# Substitutions in a minibinder against bacterial S23 ribosomal protein

The target was the bacterial S23 ribosomal protein.

Target sequence: MTEVNLGINSFRDLKVWQNGLIIAHEIYLLTKKLPREEVFGLSSQMRRAAVSVPSNIAEGRSRGSRKDFSQFLHIAIGSLSELETQLLLLEMIYPEIKVGDIMKMINEEQKMLAGLLRSMKNPVSPKTQIPASP

Starting binder sequence: SKDELYDAKERQEDLKFLGALTGIAAFAVKNGDSPEEQLVAAQIAANVIDHIIEDEKNPERKAFLYQVARDFKKYFEERGVKPELKSLQ

Co-folded model of the target and the binder:
């Protein structure tokens, strides 16, 4: 097949991946503000969780099936929830570090991934949702 | 100041993160996406690397980040994708 469909699904996949990279970049910059004691603790843990988001989106897309893609998107969402918890902890320990903007970015990415997951559940008719059951 | 210390373990953490950025951008190449999508993916990651370098004040860390940027550029150029890296201009 020589025709590449750059339609809505293709751009959505790329957009959630792009936003994941932006989140990872912001987490890298944020964690540089933490004391050196956190380099092997909270900084390392947050950076790992952050790169896991776009990494799982890319891995899922490369697998070529909707089931595999959905599984990896769930993992990415889990990583966003981990980041959310880590940011709340960071705010409690280091209250002068502002987390509001990155928290908002994480929430928007969660919404986009949830929407992408719903679109993969056979979007023929919303009124006749068929439970995904292997 | 702790900002001036850049040891081997910190280099390994940076390498893990920046290597992951390169690999994540490479998914477009691995998927056989269009040349435009491949360039967009590589360029977004290149912009992140550029911003990290621009923000870095520690000279030893900055030198390492320039090496990462060169390796990133080489990886994509060998595959026909030519992102722009302002840090290397």
């Amino acid at each position: 097949m020589t025709e590449v469909n750059l339609g809505i699904n293709s751009f959505r996949d790329l957009k959630v991946w792009q936003n994941g990279l932006i989140i990872a970049h912001e987490i890298y910059l944020l964690t540089k503000k933490l004391p050196r004691e956190e380099v092997f603790g909270l900084s390392s843990q947050m950076r790992r969780a952050a790169v896991s988001v776009p990494s799982n989106i890319a891995e899922g897309r490369s697998r070529g099936s909707r089931k595999d893609f959905s599984q990896f998107l769930h993992i990415a969402i889990g990583s966003l929830s981990e980041l959310e918890t880590q940011l709340l902890l960071l705010e409690m320990i280091y209250p002068e570090i502002k987390v509001g903007d990155i928290m908002k970015m994480i929430n928007e990415e969660q919404k986009m991934l949830a929407g992408l997951l719903r679109s993969m559940k056979n979007p023929v008719s919303p009124k006749t949702q068929i439970p995904a059951s292997p | 100041s702790k900002d001036e210390l850049y040891d081997a373990k910190e280099r390994q953490e940076d390498l893990k993160f920046l290597g992951a950025l390169t690999g994540i951008a490479a998914f477009a190449v691995k998927n056989g996406d269009s040349p435009e999508e491949q360039l967009v993916a590589a360029q977004i990651a290149a912009n992140v690397i550029d911003h990290i370098i621009e923000d870095e004040k520690n000279p030893e860390r900055k030198a390492f980040l320039y090496q990462v940027a060169r390796d990133f550029k080489k990886y994509f150029e060998e595959r026909g994708v030519k992102p722009e890296l302002k840090s290397l201009q």

All structures and binding changes described here were predicted by computation, and none was measured.

1. Lys9Met was made in helix 1 of the starting binder, where the lysine had rested against target Phe40. Following this substitution, predicted binding was greatly enhanced, and the mutant became the template, the design on which further substitutions were made. Met9 contacted both Val39 and Phe40 of the target, a nonpolar patch that probably suited it better than a charged residue. The binder also shifted: its Asp3 and Tyr6 reached target Arg36, Tyr6 also met target Glu37, and helix 2 lost contacts with target Gln18 and His25. Part of the gain may have come from that movement.

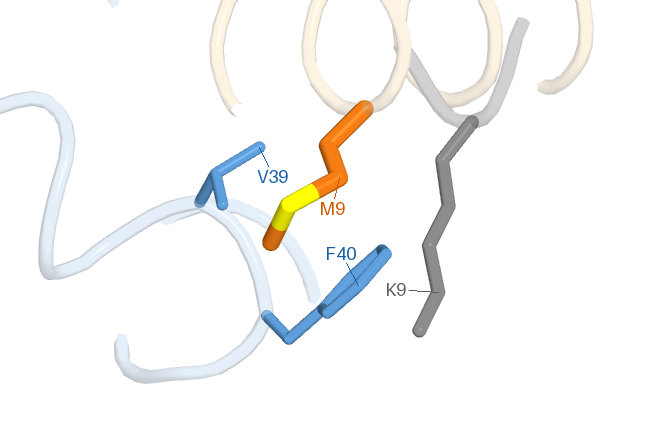
Lys9Met beside target Val39 and Phe40, with the old side chain in gray, the new one in orange and target residues in blue. The close-ups each come from a single predicted structure, whose polar contacts are dashed; the text follows the consensus of the predictions, so the two can differ.

2. Met9Arg replaced the binder methionine that lay against target Val39 and Phe40. Its predicted effect on binding was strongly unfavorable, and the template was retained. Arg9 kept Phe40 but lost Val39, and it brought a positive charge close to target Arg36. The binder shifted again, undoing the contacts gained by its Asp3 and Tyr6. Lysine and arginine both trailed methionine, which suggested that a positive side chain fitted this patch poorly.

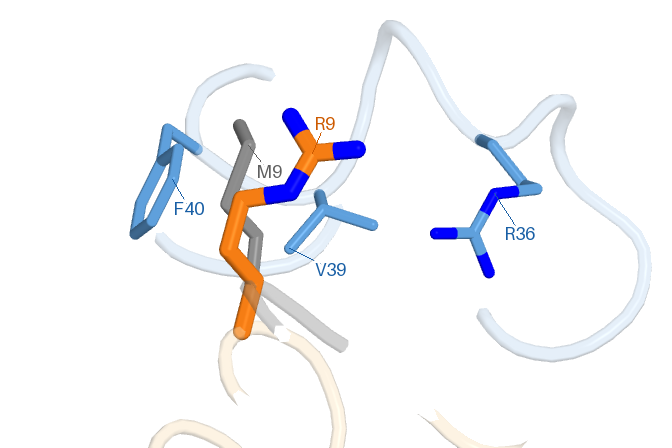
Met9Arg with target Arg36, Val39 and Phe40.

3. Asn47Thr changed a residue in binder helix 2 that had only grazed target His25. The mutant was classed as affinity-neutral in the prediction and was not carried forward. Thr47 settled against His25, while binder Asp14 lost its hydrogen bond to target Tyr28. The two changes may have offset each other, or neither mattered much.

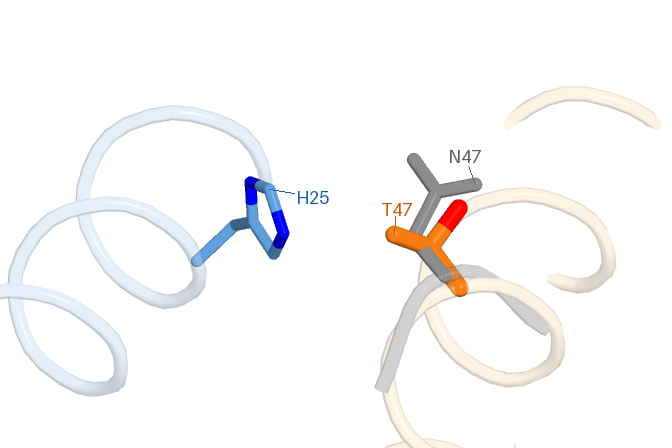
Asn47Thr with target His25.

4. Tyr6Lys replaced a ring in binder helix 1 that had lain against target Arg36, Glu37 and Val39. With this substitution, the binder was predicted to be a looser partner, so Tyr6 stayed. Lys6 formed a salt bridge with Glu37 but gave up the other two contacts, and binder Met9 lost touch with target Val39. One charge pair apparently could not replace the broad packing of the ring.

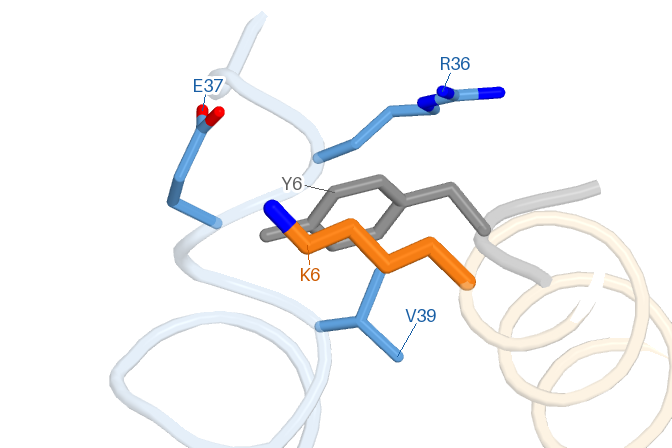
Tyr6Lys with target Arg36, Glu37 and Val39.

5. Phe17Leu altered binder helix 1 where the phenylalanine had sat among target Ala24, Tyr28, Arg47 and Val51. The mutant was predicted to bind worse and was dropped. Leu17 reached only Tyr28 and Arg47, and binder Asp14 lost both its hydrogen bond and its packing with target Tyr28. Leucine was also nonpolar, so the likely shortfall was one of size and shape.

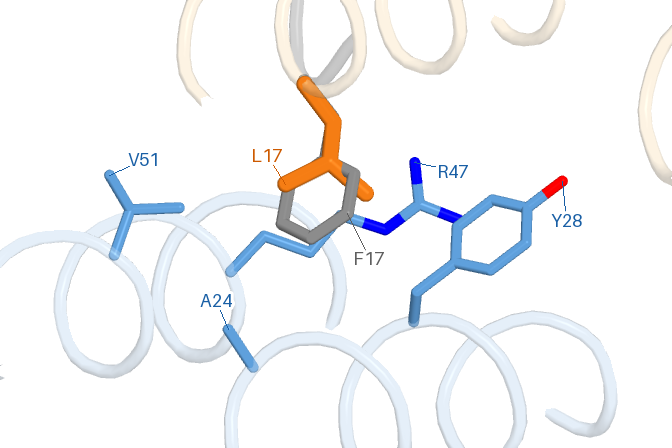
Phe17Leu with target Ala24, Tyr28, Arg47 and Val51.

6. Asp33Phe was made in the loop between binder helices 1 and 2, where the template's aspartate had no lasting contact with the target. Following the substitution, computed binding was enhanced, and this mutant, which also carried Met9, became the template. Phe33 lay against target Trp17, Ala58 and Arg61, although binder Ile24 lost contact with target Leu21. The ring probably helped by covering nonpolar surface, and an aromatic face can also pair favorably with arginine.

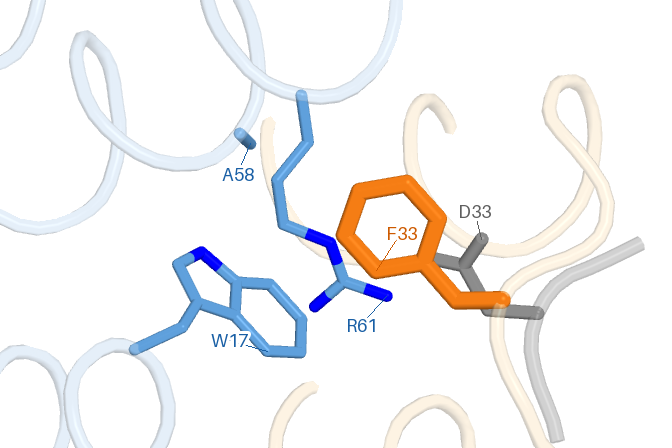
Asp33Phe with target Trp17, Ala58 and Arg61.

7. Glu37Asn replaced a glutamate in binder helix 2 that had touched target Trp17 and Gln18 and formed a salt bridge with target Arg61. The predicted effect on binding was neutral, and the template stood. Asn37 lacked the salt bridge but contacted target Leu14 and Trp17, and both it and binder Glu36 hydrogen-bonded to target Gln18. These new contacts plausibly made up for the lost charge pair.

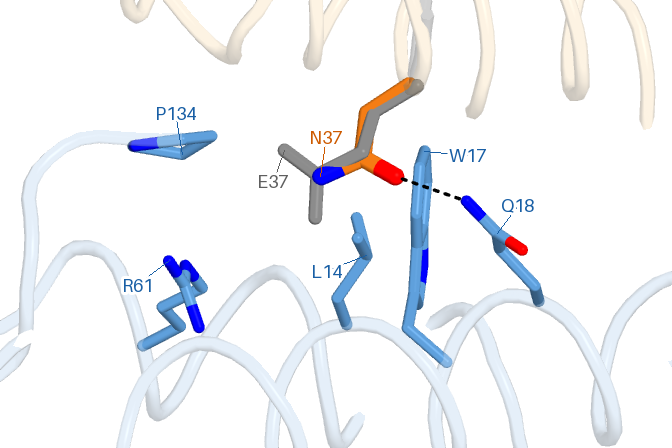
Glu37Asn with target Leu14, Trp17, Gln18 and Arg61.

8. Ile24Arg changed a residue of binder helix 1 that had nestled against target Trp17, Pro54 and Ser55. The prediction classed this mutant as affinity-reducing, and it was set aside. Arg24 touched target Leu21 and Ser55 but no longer Trp17 or Pro54, and binder Phe27 lost contact with target Glu59. A long, charged side chain was probably a poor match for this largely nonpolar site.

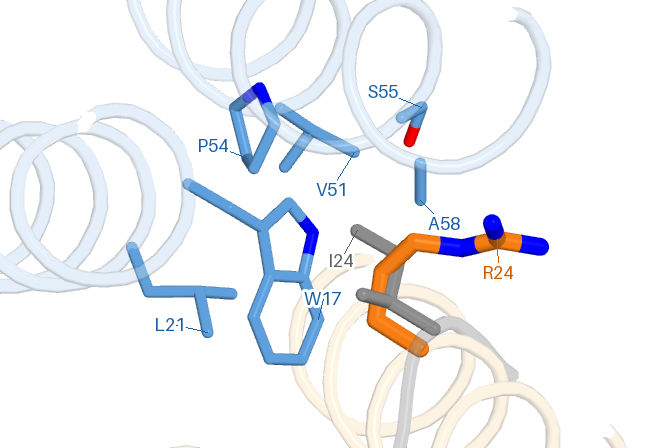
Ile24Arg with target Trp17, Leu21, Pro54 and Ser55.

9. Asp3Ser replaced an aspartate near the start of binder helix 1 that had formed a salt bridge with target Arg36. With serine there, the binder was expected to be about as tight a partner as before, and Asp3 was kept. Ser3 hardly reached Arg36, binder Glu10 gained packing against that arginine, and binder Asp14 lost its hydrogen bond to target Tyr28. The bridge may have been dispensable because binder Asp7 and Glu10 also paired with Arg36.

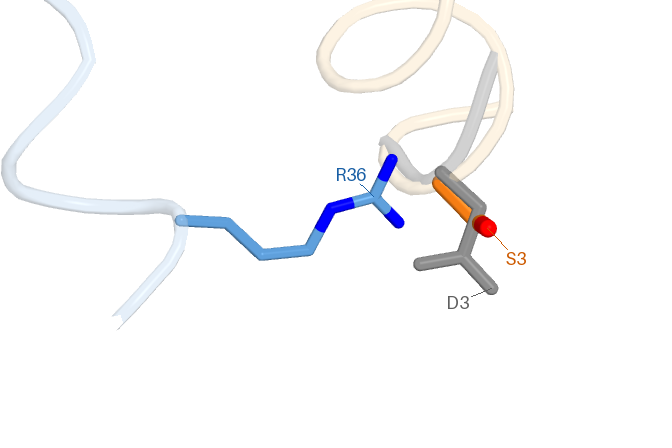
Asp3Ser with target Arg36.

10. Ala41Met lengthened a side chain in binder helix 2 that had sat against target Trp17. The mutant was predicted to bind far worse and was discarded. Met41 touched target Trp17 and Leu21, but binder Ile24 lost target Trp17 and Pro54, and binder Asn47 lost target His25. The extra bulk seemed to have crowded a close fit, gaining one contact at the cost of others.

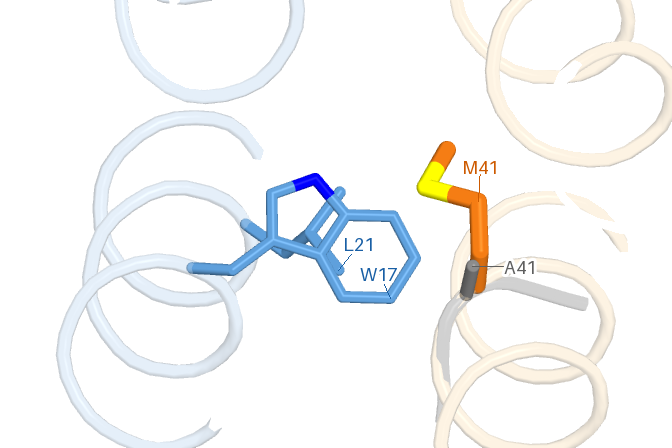
Ala41Met with target Trp17 and Leu21.

11. Ile24Pro replaced the binder isoleucine that contacted target Trp17, Pro54 and Ser55. Following this substitution, modelled binding was sharply reduced, and the template kept Ile24. Pro24 only skimmed target Trp17, Leu21 and Ser55, and binder Phe27 again lost target Glu59. Like arginine, proline failed to reproduce the packing of isoleucine. Having no backbone amide hydrogen, it may also have disturbed helix 1.

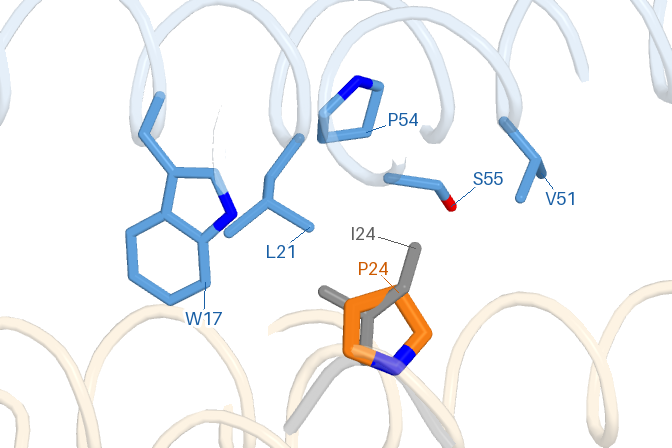
Ile24Pro with target Trp17, Leu21, Pro54 and Ser55.

12. Phe33Lys exchanged the ring in the binder loop that covered target Trp17, Ala58 and Arg61. The computed effect on binding was strongly unfavorable, and Phe33 remained. Lys33 made none of those packing contacts and placed its positive charge near Arg61. Binder Ile24 regained target Leu21, while binder Phe27 lost target Glu59. Lost packing and charge repulsion probably acted together.

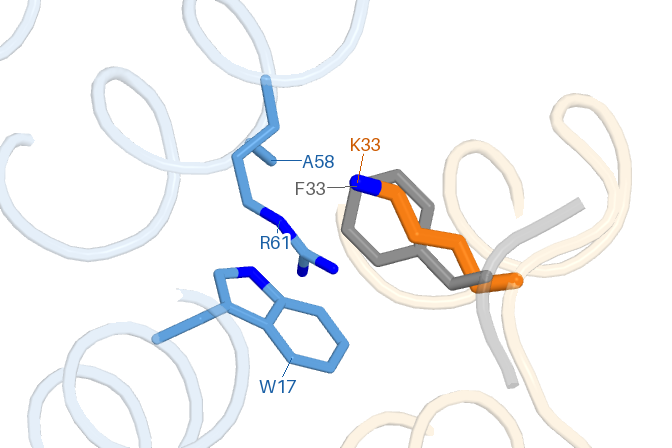
Phe33Lys with target Trp17, Ala58 and Arg61.

13. Ala28Lys was made in binder helix 1, where the alanine had touched target Trp17. The mutant was predicted to be strongly affinity-reducing and was not adopted. Lys28 still touched Trp17 but sat near the like charge of target Arg61. Among other rearrangements, binder Phe33 lost target Trp17 and Ala58 and met target Ser62. The likely causes were repulsion and displacement of that ring, although this mutant could not separate charge from size.

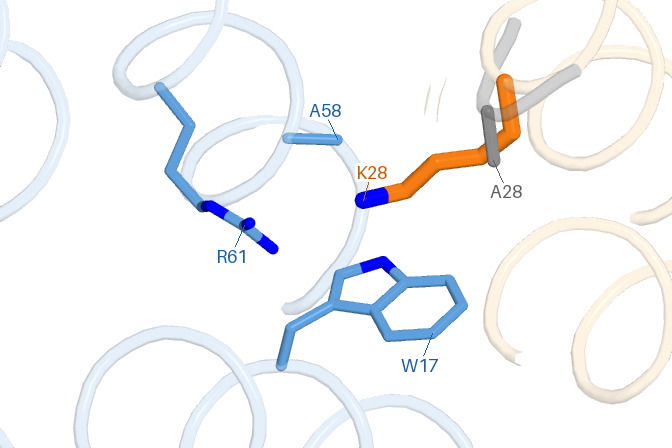
Ala28Lys with target Trp17, Ala58 and Arg61.

14. His51Leu replaced a histidine in binder helix 2 that had leaned on target Tyr28 and Leu29. With leucine in place, predicted binding was essentially unchanged, and the template stayed the same. Leu51 kept only Tyr28, and binder Asn47 lost target His25. The missing contacts seemed to contribute little.

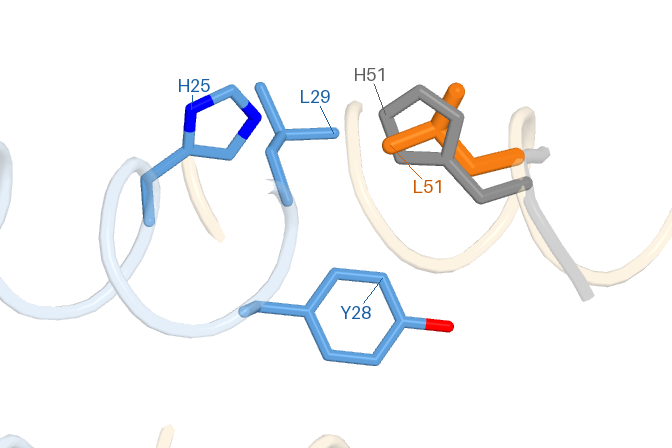
His51Leu with target His25, Tyr28 and Leu29.

15. Glu13Ser shortened a residue in binder helix 1 that had lain along target Val39 and Phe40 and hydrogen-bonded to target Ser44. The mutant showed no clear gain or loss in predicted binding and was not kept. Ser13 hydrogen-bonded to target Arg47 instead, and binder Glu10 gained packing against target Arg36, which may have compensated for the contacts given up.

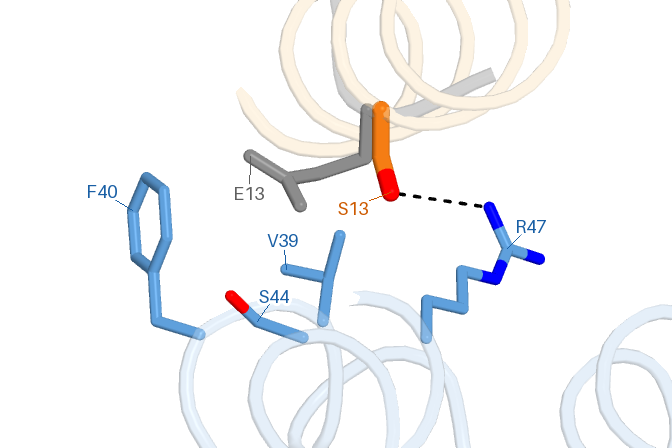
Glu13Ser with target Val39, Phe40, Ser44 and Arg47.

16. Val40Ile added a carbon to a side chain in binder helix 2 that had contacted target Gln18. Following the substitution, computed binding was about the same, and Val40 was retained. Ile40 still touched Gln18, binder Glu37 gained a backbone hydrogen bond with target Trp17, and binder Ala41 reached target Leu21. The contacts did not explain why these additions brought no benefit.

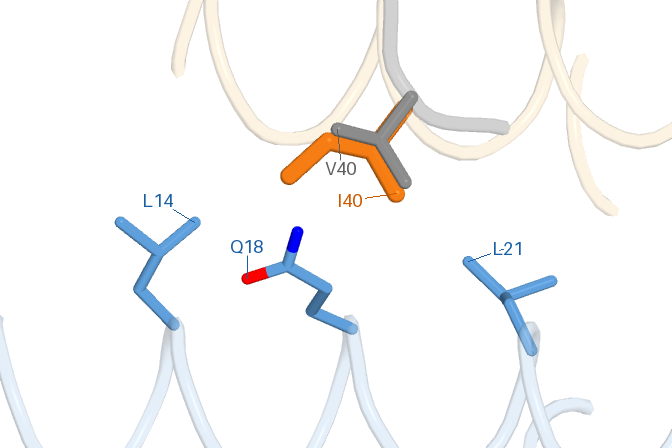
Val40Ile with target Leu14, Gln18 and Leu21.

17. Phe33Gln put an uncharged polar residue in place of the binder ring that lay on target Trp17, Ala58 and Arg61. Its predicted effect on binding was unfavorable, and the template was retained. Gln33 only brushed those residues. Binder Ile24 traded target Ser55 for Leu21, and binder Phe27 lost target Glu59. The decline was smaller than with lysine, consistent with one cost for removing the ring and another for adding positive charge.

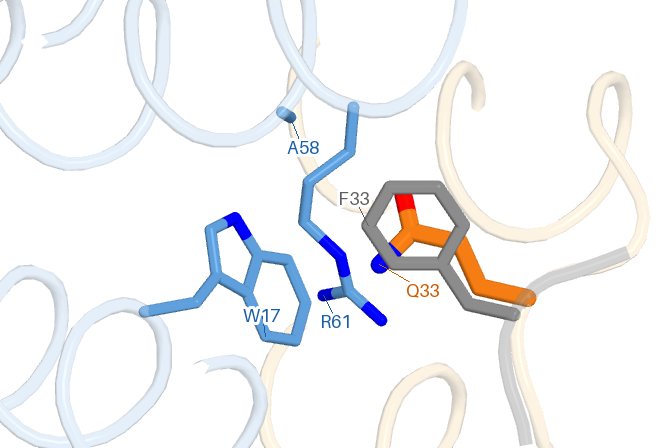
Phe33Gln with target Trp17, Ala58 and Arg61.

The best design carried Lys9Met and Asp33Phe. It was predicted to bind far better than the starting binder, and its interface was modelled with confidence.

Final binder sequence: SKDELYDAMERQEDLKFLGALTGIAAFAVKNGFSPEEQLVAAQIAANVIDHIIEDEKNPERKAFLYQVARDFKKYFEERGVKPELKSLQ

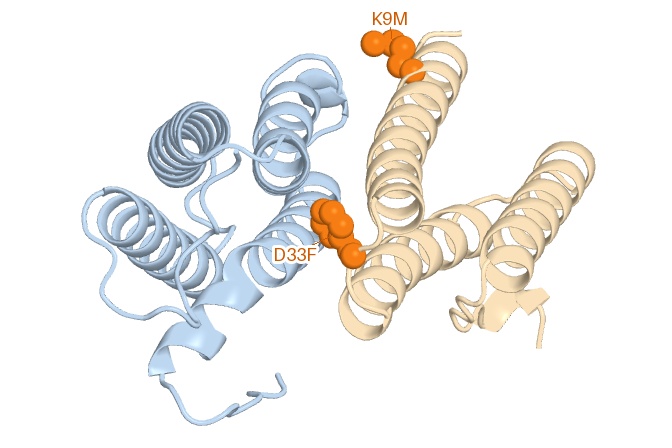
The final complex, with the target in pale blue, the binder in pale orange and the substituted side chains Met9 and Phe33 as orange spheres.

Overall, the predictions favored well-fitted nonpolar side chains at three sites. Around target Val39 and Phe40, they preferred methionine at binder position 9, supported by tyrosine at 6. Between target Tyr28 and Val51, they preferred phenylalanine to leucine at binder position 17. Around target Trp17, they favored isoleucine at binder position 24, an aromatic ring at 33 and small alanines at 28 and 41. Acidic binder residues paired with target Lys32, Arg36 and Arg47, although Asp7, Glu10, Asp14 and Asp55 of the binder were never varied. Binder positions 3, 13, 37, 40, 47 and 51 each tolerated the one substitution tried. The predictions disfavored positive charge near target Arg36 or Arg61, loss of the rings at binder positions 6, 17 and 33, long side chains at 28 or 41, and arginine or proline at 24.